# Reshaping a nanobody against a family 104 glycoside hydrolase

The nanobody covers a patch of helices and loops, mixing charged and greasy side chains, on a glycoside hydrolase family 104 protein from Hyphomicrobiales. None of these binders was made or assayed, so structures and outcomes alike are computed.

Target: MDKTVPAGAAILLDFIGDIEAPRGYDVIYGNNQNKLPIPITNMTIGKLIDAQASFTKRFKSSASGRYQFMRATLQDLSRELGLRGTQVFDANLQDRLAFYLLKRRGYDDYVSGKISRAEFGKRLAQEWASLPVLAAVKGAHRDLKRGQSYYAGDPLNKSLVSPEKVEAVLDRVKTAPSGVTSMPVGVPVPQSSTSFWASVFAAIAAFFGGGK

Starting nanobody: QVQLQESGGGLVQAGGSLRLSCTTSGFTLSRYSMSWFRQAPGEEREFVGEISWSGSSTRYADSVKGRFTISRDNAKNTFYLQMNSLKTEDTAVYYCARRPAMFSDGDSPLYYDPWGQGTQVTVSS

Predicted starting complex, target first:
Amino acid sequence: MDKTVPAGAAILLDFIGDIEAPRGYDVIYGNNQNKLPIPITNMTIGKLIDAQASFTKRFKSSASGRYQFMRATLQDLSRELGLRGTQVFDANLQDRLAFYLLKRRGYDDYVSGKISRAEFGKRLAQEWASLPVLAAVKGAHRDLKRGQSYYAGDPLNKSLVSPEKVEAVLDRVKTAPSGVTSMPVGVPVPQSSTSFWASVFAAIAAFFGGGK
Amino acid sequence: QVQLQESGGGLVQAGGSLRLSCTTSGFTLSRYSMSWFRQAPGEEREFVGEISWSGSSTRYADSVKGRFTISRDNAKNTFYLQMNSLKTEDTAVYYCARRPAMFSDGDSPLYYDPWGQGTQVTVSS
């Protein structure tokens, strides 16, 4: 786990990663990583995105890494965060990108209490089909019960974990020590990974309409 | 609260062009991939195309590739379907829809929420 990911986010990302890719950061869809010339953690992100064009034809999906990033998602992340194609898609980059996705779905609002556990859990279930909704949800085309995949209605879309387990993890996330909190005026920000998170914060401000 | 509204439908001769718009409210458009579907009478909703949340990736159904183009204007909370070289087979109600997830690649309507009310496109011979 990358050291710049807060302790609560690390708990949640480890939970998601263990469901999505239990064999780790080099996994591609269908456990086909042994068919690649080098591990994806040794590829640059630009080289990986290029290779992912062939993964869908060869392996039925472009999903890659611990959090199963799709090609379109990595292209979007690269554009929004200004990622250089020469950055290596190592475990640390995968963790930082996954944390950025959690923030896009309201991680900060959950840990601060602005949104409920059930609401944040629903947003996570929208992101990862393997996660269940935590309460009944009414959609445009279907009603969902607690424990169902957000994408239920196809027999292939099933939750892989109980809603009770997700709730227990989210409670641990909320009570975990914050590594990044409001700092007193005059306290220096640690410089490790500062340039990465500076570009992430600029992108988040653009997404939330907080233009400067 | 979250709303999608299509516009720009109508009657057009075969070989003609139309541009559909989808205006969005109640959510930040730049956070979501957005799609167009269509439905002919007595048929199921059919995937037409999708644009990723940054606009960096597009994909289309084989039946419309090279004729249809999706674009987005996040500043106007709007995304578009430019339809060229229209055929009578393109006659349908066209729907815009939001994809909640960033990593799903399925074309089933089950992966989309919410939906617009639809706009009719009629292509005459």

Numbering runs sequentially along each chain, without an antibody scheme. The binder's CDR1 loop lies near target R104 and R105, CDR2 surrounds target D76, and CDR3 spreads from target M70 across E127 to H141 and D154. Each design is compared with the current lead, initially the starting nanobody. Substitutions are always in the binder.

## L110→M + Y111→F

In CDR3, L110 rests against target G153 and D154, while Y111 touches target Y151 and hydrogen-bonds to N157. How do methionine and phenylalanine compare?

They bring a predicted loss. F111 keeps only target Y151, and M110 trades its packing for a backbone bond to target H141. Leucine's shape may fit better, though either substitution could be responsible.

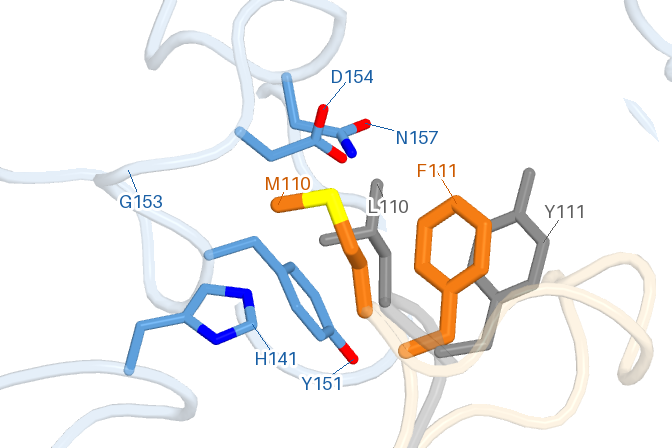
L110→M + Y111→F near target H141, Y151 and D154 (blue), with old side chains gray, new ones orange and the old binder overlaid on the new pose. These views use one predicted model apiece and draw its polar contacts as dashes; the discussion ignores those that don't recur across predictions.

## R31→G + D105→E

CDR1's R31 contacts target R104, F207 and F208; CDR3's D105 touches target M70. What follows from removing one side chain and lengthening the other?

A predicted gain makes this the current lead. G31 bonds through its backbone to target R105, and E105 adds hydrogen bonds to target S61 and S62. Glutamate's extra reach plausibly helps, but glycine may contribute too.

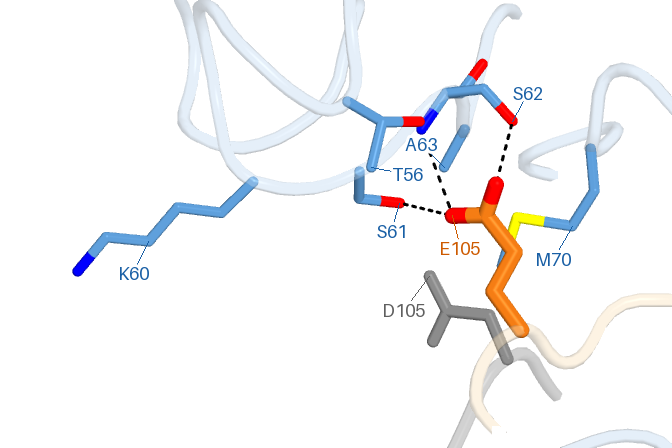
D105→E beside target S61, S62 and M70.

## S56→D + F103→I

CDR2's S56 contacts target D76 and R79, and CDR3's F103 nestles among target F69, T73, L101, E127 and W128. Can aspartate and isoleucine stand in?

The design is predicted to bind much more weakly. D56 forms a salt bridge with target R79, but I103 loses target F69, T73 and L101 while picking up Q68. Isoleucine probably underfills this largely hydrophobic pocket.

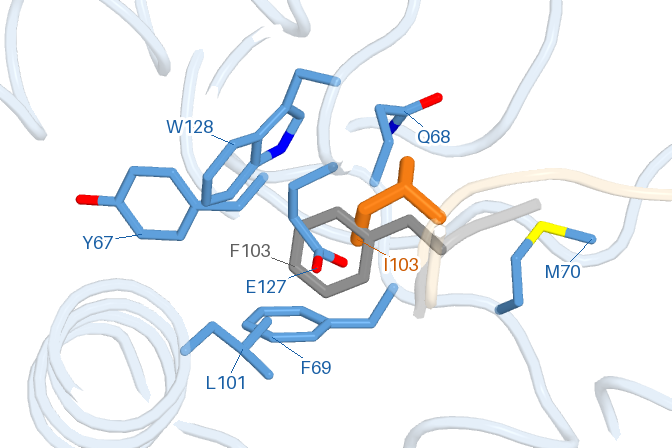
F103→I among target F69, L101 and W128.

## G31→D + W53→H

G31's backbone bonds to target R105, while CDR2's W53 lies across target D76, L77, E80 and R104. What do an acid and a smaller ring do?

The result is a predicted loss. D31 pairs with target R104, and H53 hydrogen-bonds to target D76, E80 and R104 but no longer packs against L77 or E80. New polar bonds may not repay the loss of tryptophan's broad surface.

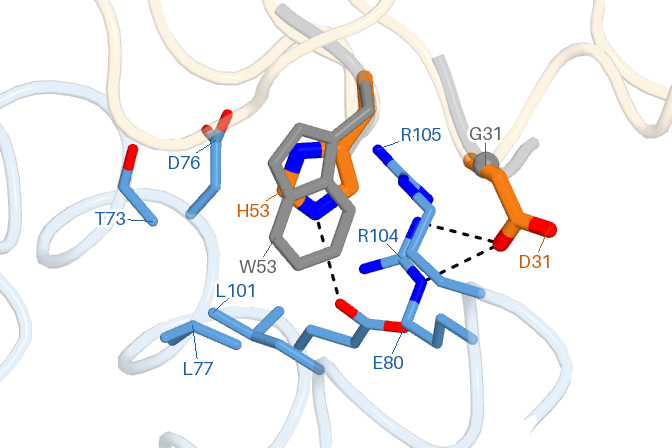
G31→D + W53→H near target D76, E80 and R104.

## S54→D + F103→I

CDR2's S54 hydrogen-bonds to target D76, and F103 occupies the pocket by target W128. How does aspartate fare alongside isoleucine?

The predicted loss is large, and no reliable binding arrangement emerges. Repulsion from target D76 and a poorly filled pocket are both plausible causes.

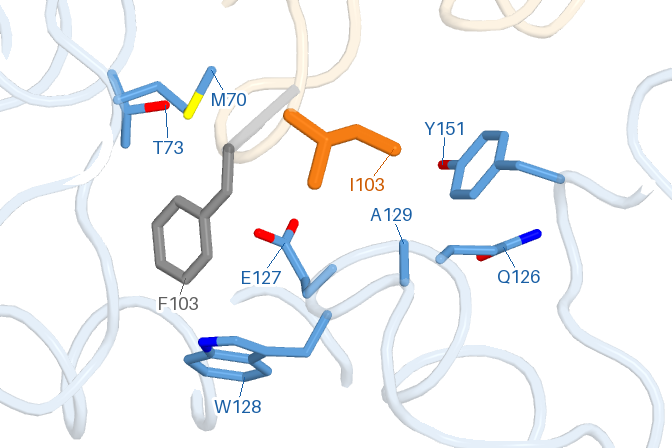
F103→I with target T73, E127 and W128.

## P109→F + L110→K

In CDR3, P109's backbone bonds to target H141, and L110 touches target H141, G153 and D154. What happens with phenylalanine and lysine?

This pair is predicted to bind more weakly. F109 only grazes target H141, K110 exchanges its packing for a backbone bond there, and E105 loses contacts with target S61 and S62. Replacing rigid proline may shift the loop.

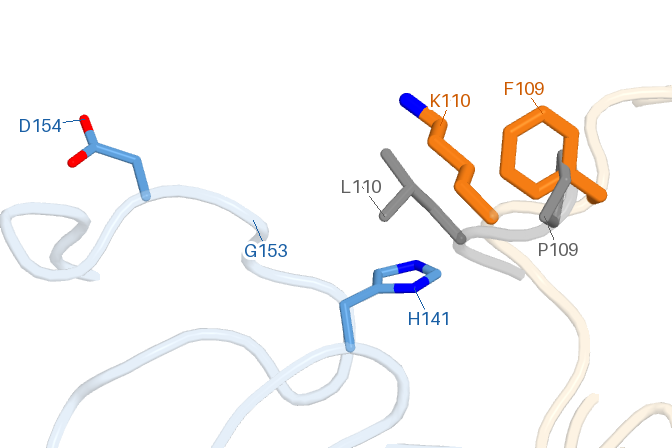
P109→F + L110→K beside target H141, G153 and D154.

## W53→K + Y112→R

W53 covers target D76 and E80, while CDR3's Y112 brushes target A140 and H141. Do two positive charges suit these sites?

A large predicted loss follows. The binder cannot be placed with confidence, so contacts offer no explanation. Lysine may be a poor replacement for a flat ring, even beside acids.

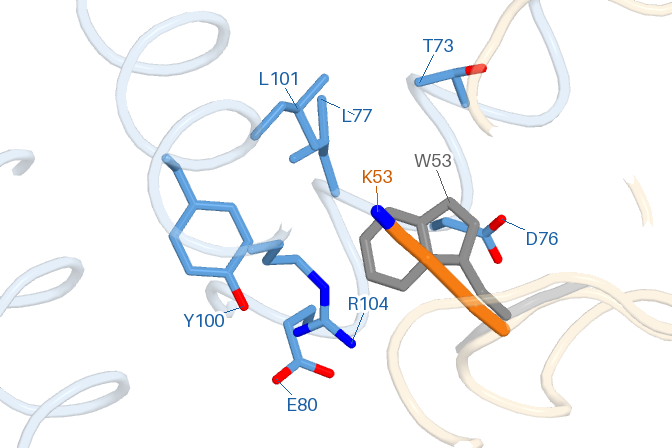
W53→K, overlaid on the earlier design's pose, near target D76, L77 and E80.

## S108→R + Y111→M

CDR3's S108 has no consistent partner, and Y111 now contacts target Y151 and D154. What changes with arginine and methionine?

The design is predicted to bind more tightly and becomes the current lead. R108 forms a salt bridge with target D154 and leans on L156, while M111 keeps target Y151. The added charge pair is a likely contributor, though its effect is not isolated.

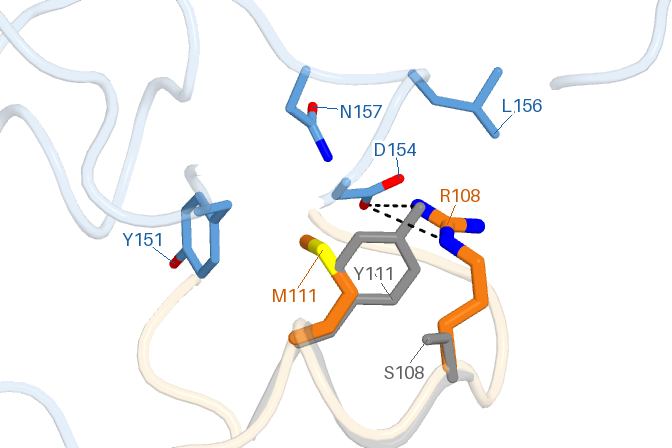
S108→R + Y111→M near target Y151, D154 and L156.

## S57→D + E105→M

CDR2's S57 skims target A72 and Q75; E105 hydrogen-bonds to target S61 and S62. What if the first gains a charge and the second loses one?

Together they give a large predicted loss. D57 hardly engages the target, and M105 retains only target M70. Methionine lacks the carboxylate that held the serines, which probably matters.

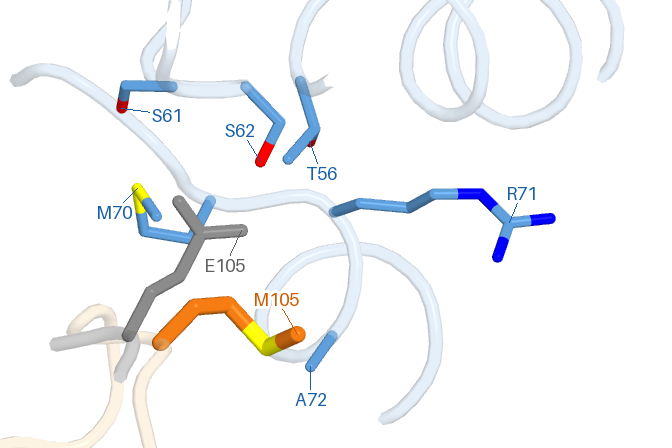
E105→M beside target S61, S62 and M70.

## R108→T + L110→F

R108 pairs with target D154, and L110 sits against target H141, G153 and D154. How do threonine and phenylalanine perform?

The nanobody is predicted to bind more weakly. F110 preserves the packing and adds a backbone bond to target H141, but T108 finds no lasting partner. The missing salt bridge is a likely cost.

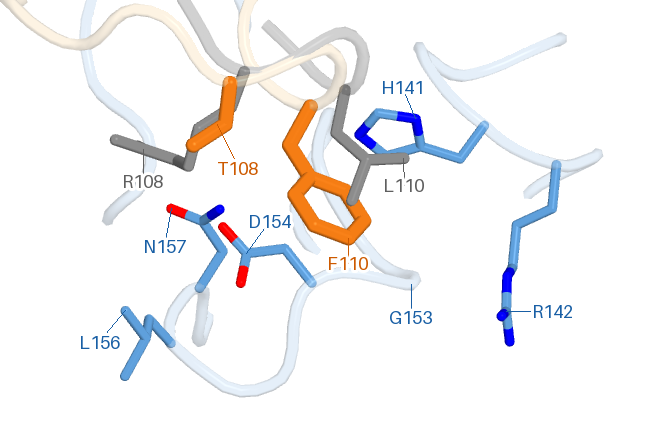
R108→T + L110→F near target H141, D154 and L156.

## G31→T + M102→H

G31 bonds to target R105, while CDR3's M102 lies among target L101, R104, R105 and E127. What comes of two more polar side chains?

Predicted binding is about unchanged, and the current lead stays. T31 bonds to target R104 and R105. H102 keeps its backbone bonds and adds a hydrogen bond to target E127, but sheds its packing elsewhere. Gains and losses may cancel.

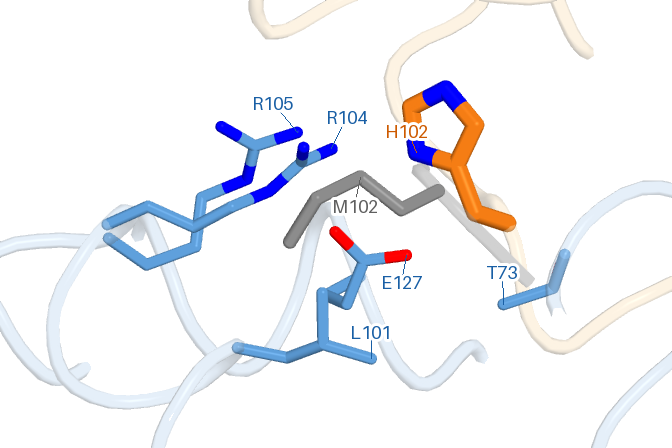
M102→H among target L101, R105 and E127.

## M102→G + Y112→N

Besides packing, M102 makes backbone bonds to target T73 and E127; Y112 lightly touches target A140 and H141. Can both be smaller?

Shrinking them yields a predicted loss. G102 gives up the packing and backbone bonds, and N112 remains peripheral. A substantial side chain at binder position 102 may steady the backbone.

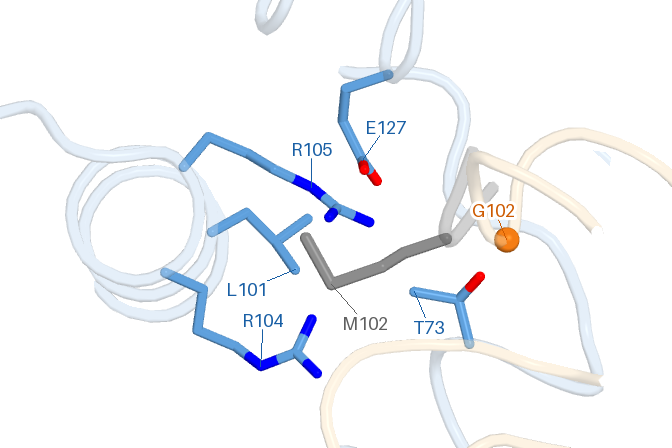
M102→G with target T73, L101 and E127.

## S52→M + S54→E

Both CDR2 serines hydrogen-bond to target D76. What do longer side chains offer?

They are predicted to make the nanobody bind more weakly. M52 packs against target A72 and D76 without the hydrogen bond. E54 reaches target R79 for a salt bridge but brings negative charge close to D76, which seems to prefer small hydroxyl donors.

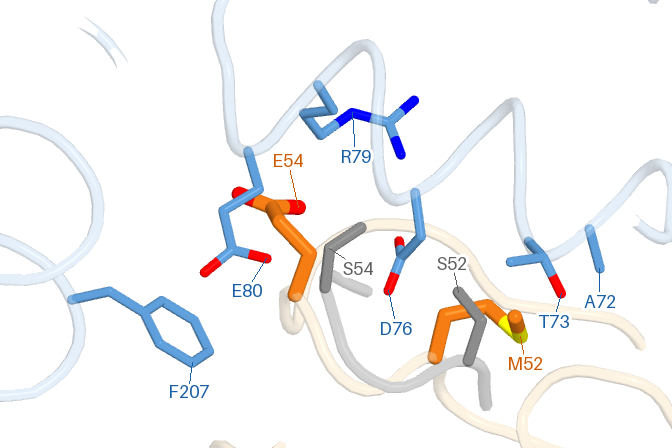
S52→M + S54→E around target A72, D76 and R79.

## S54→D + F103→V

S54 engages target D76, and F103 contacts target F69, L101 and W128, among others. How do aspartate and valine compare?

This design is predicted to bind much more weakly, with no dependable pose. Valine presumably leaves the pocket partly empty, while aspartate would face another acid.

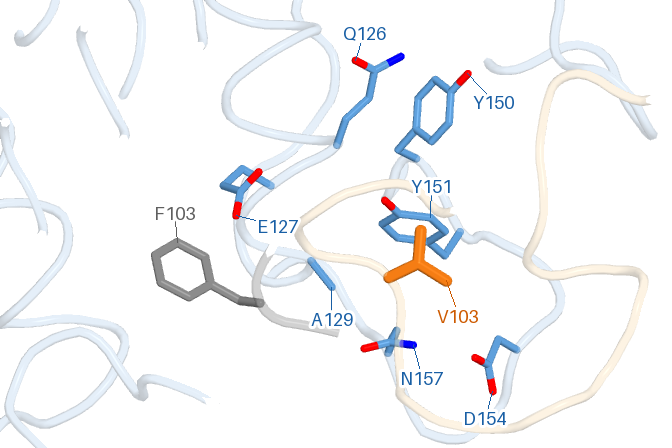
F103→V, overlaid on the earlier design's pose, with target Q126, E127 and Y151.

## F103→Y + E105→D

F103 fills its pocket, and E105 reaches target S61 and S62. What is the effect of two conservative substitutions?

It is a predicted loss. Y103 merely brushes target M70 and T73, and D105 keeps target S61 and M70 but loses S62. The pocket may not accommodate a hydroxyl, and the shorter acid may lack reach.

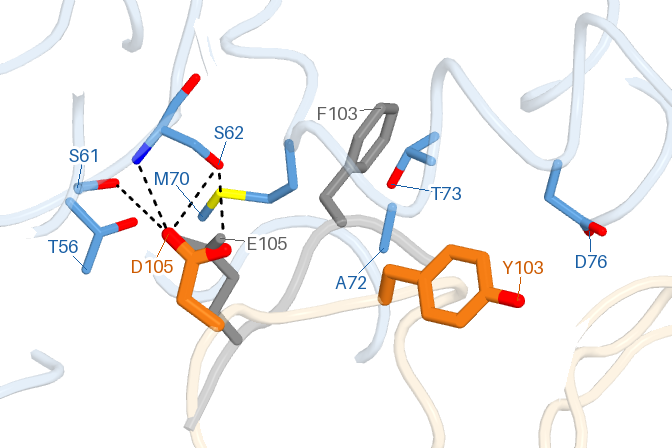
F103→Y + E105→D near target S61, M70 and T73.

## M111→Y + D113→L

M111 touches target Y151, while CDR3's D113 hydrogen-bonds to target Y150 and the backbone of A140. What if tyrosine returns and leucine replaces the acid?

The combination is predicted to bind more weakly. Y111 makes no stable contact, and L113 only skirts target G139, A140 and Y150. Leucine's side chain cannot accept hydrogen bonds, a probable part of the cost.

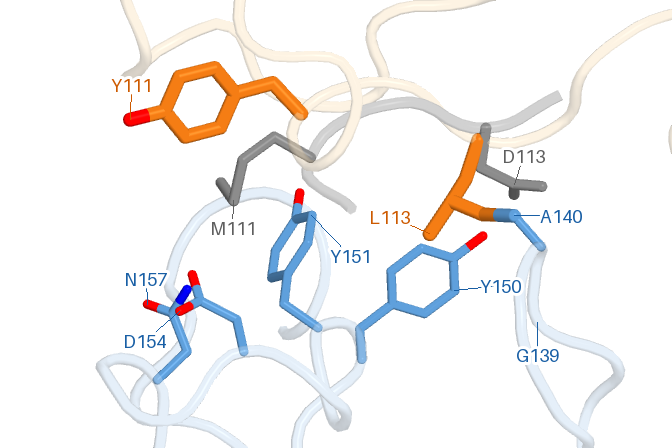
M111→Y + D113→L beside target A140, Y150 and Y151.

## S54→D + E105→D

S54 bonds to target D76, and E105 to target S61 and S62. Does aspartate serve at both positions?

The outcome is a large predicted loss, with the pose too uncertain to interpret. Every design carrying S54→D shares this result, suggesting repulsion from target D76, although that substitution never appears alone.

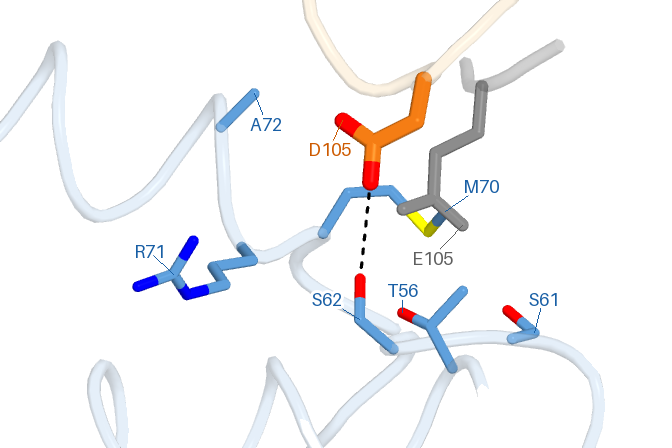
E105→D with target S61, S62 and M70.

## A101→S + Y112→F

CDR3's A101 rests on target E127, and Y112 grazes target A140 and H141. What happens when one gains a hydroxyl and the other loses one?

There is a predicted gain, and this design becomes the current lead. S101 hydrogen-bonds to the backbone of target E127, while F112 stays marginal. The new bond may help, but binder P100 and F103 lose backbone bonds, so the contacts explain the result only partly.

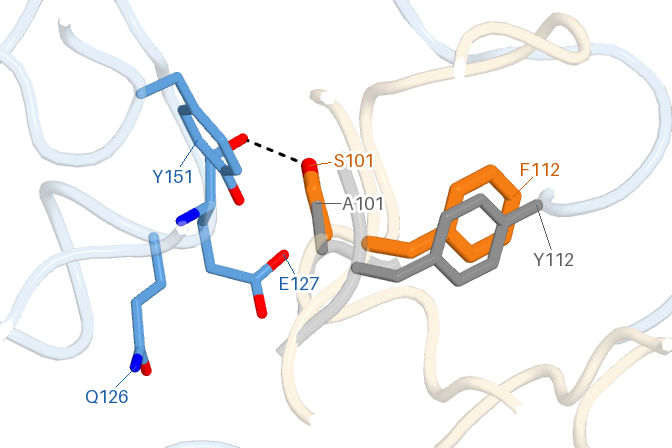
A101→S + Y112→F with target Q126, E127 and Y151.

## What this target wants

The best design overall carries R31→G + A101→S + D105→E + S108→R + Y111→M + Y112→F. It has a confidently modelled interface and is predicted to bind much more tightly than the starting nanobody.

Final nanobody: QVQLQESGGGLVQAGGSLRLSCTTSGFTLSGYSMSWFRQAPGEEREFVGEISWSGSSTRYADSVKGRFTISRDNAKNTFYLQMNSLKTEDTAVYYCARRPSMFSEGDRPLMFDPWGQGTQVTVSS

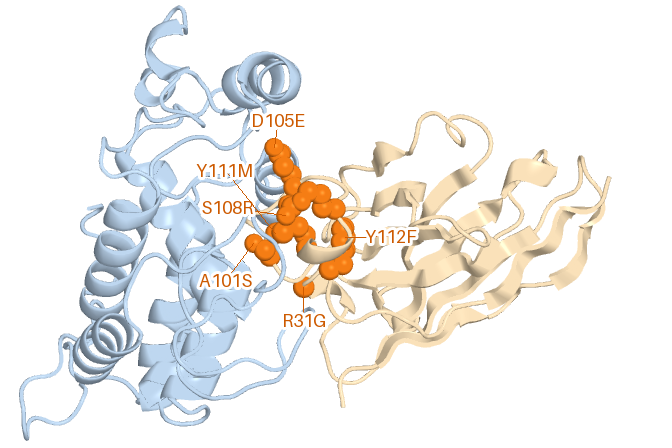
The final complex, with the target pale blue, the binder pale orange and side chains that differ from the start as orange spheres.

The predictions favor a binder with a well-packed core: W53 across target L77 and E80, a sizeable residue such as M102 beside target E127, and F103 in the pocket lined by target F69 and W128. Around target D76, they favor the small hydroxyl side chains of binder S52, S54 and S56.

Elsewhere they favor polar groups that reach a partner: S101 to target E127, E105 to target S61 and S62, R108 to target D154, and D113 to target Y150. Leucine remains the preferred choice at binder position 110.

They disfavor acids beside target D76, smaller or more polar replacements for binder W53 and F103, and salt bridges gained at the expense of core packing. Because the substitutions come in pairs, each preference for a single position remains an inference.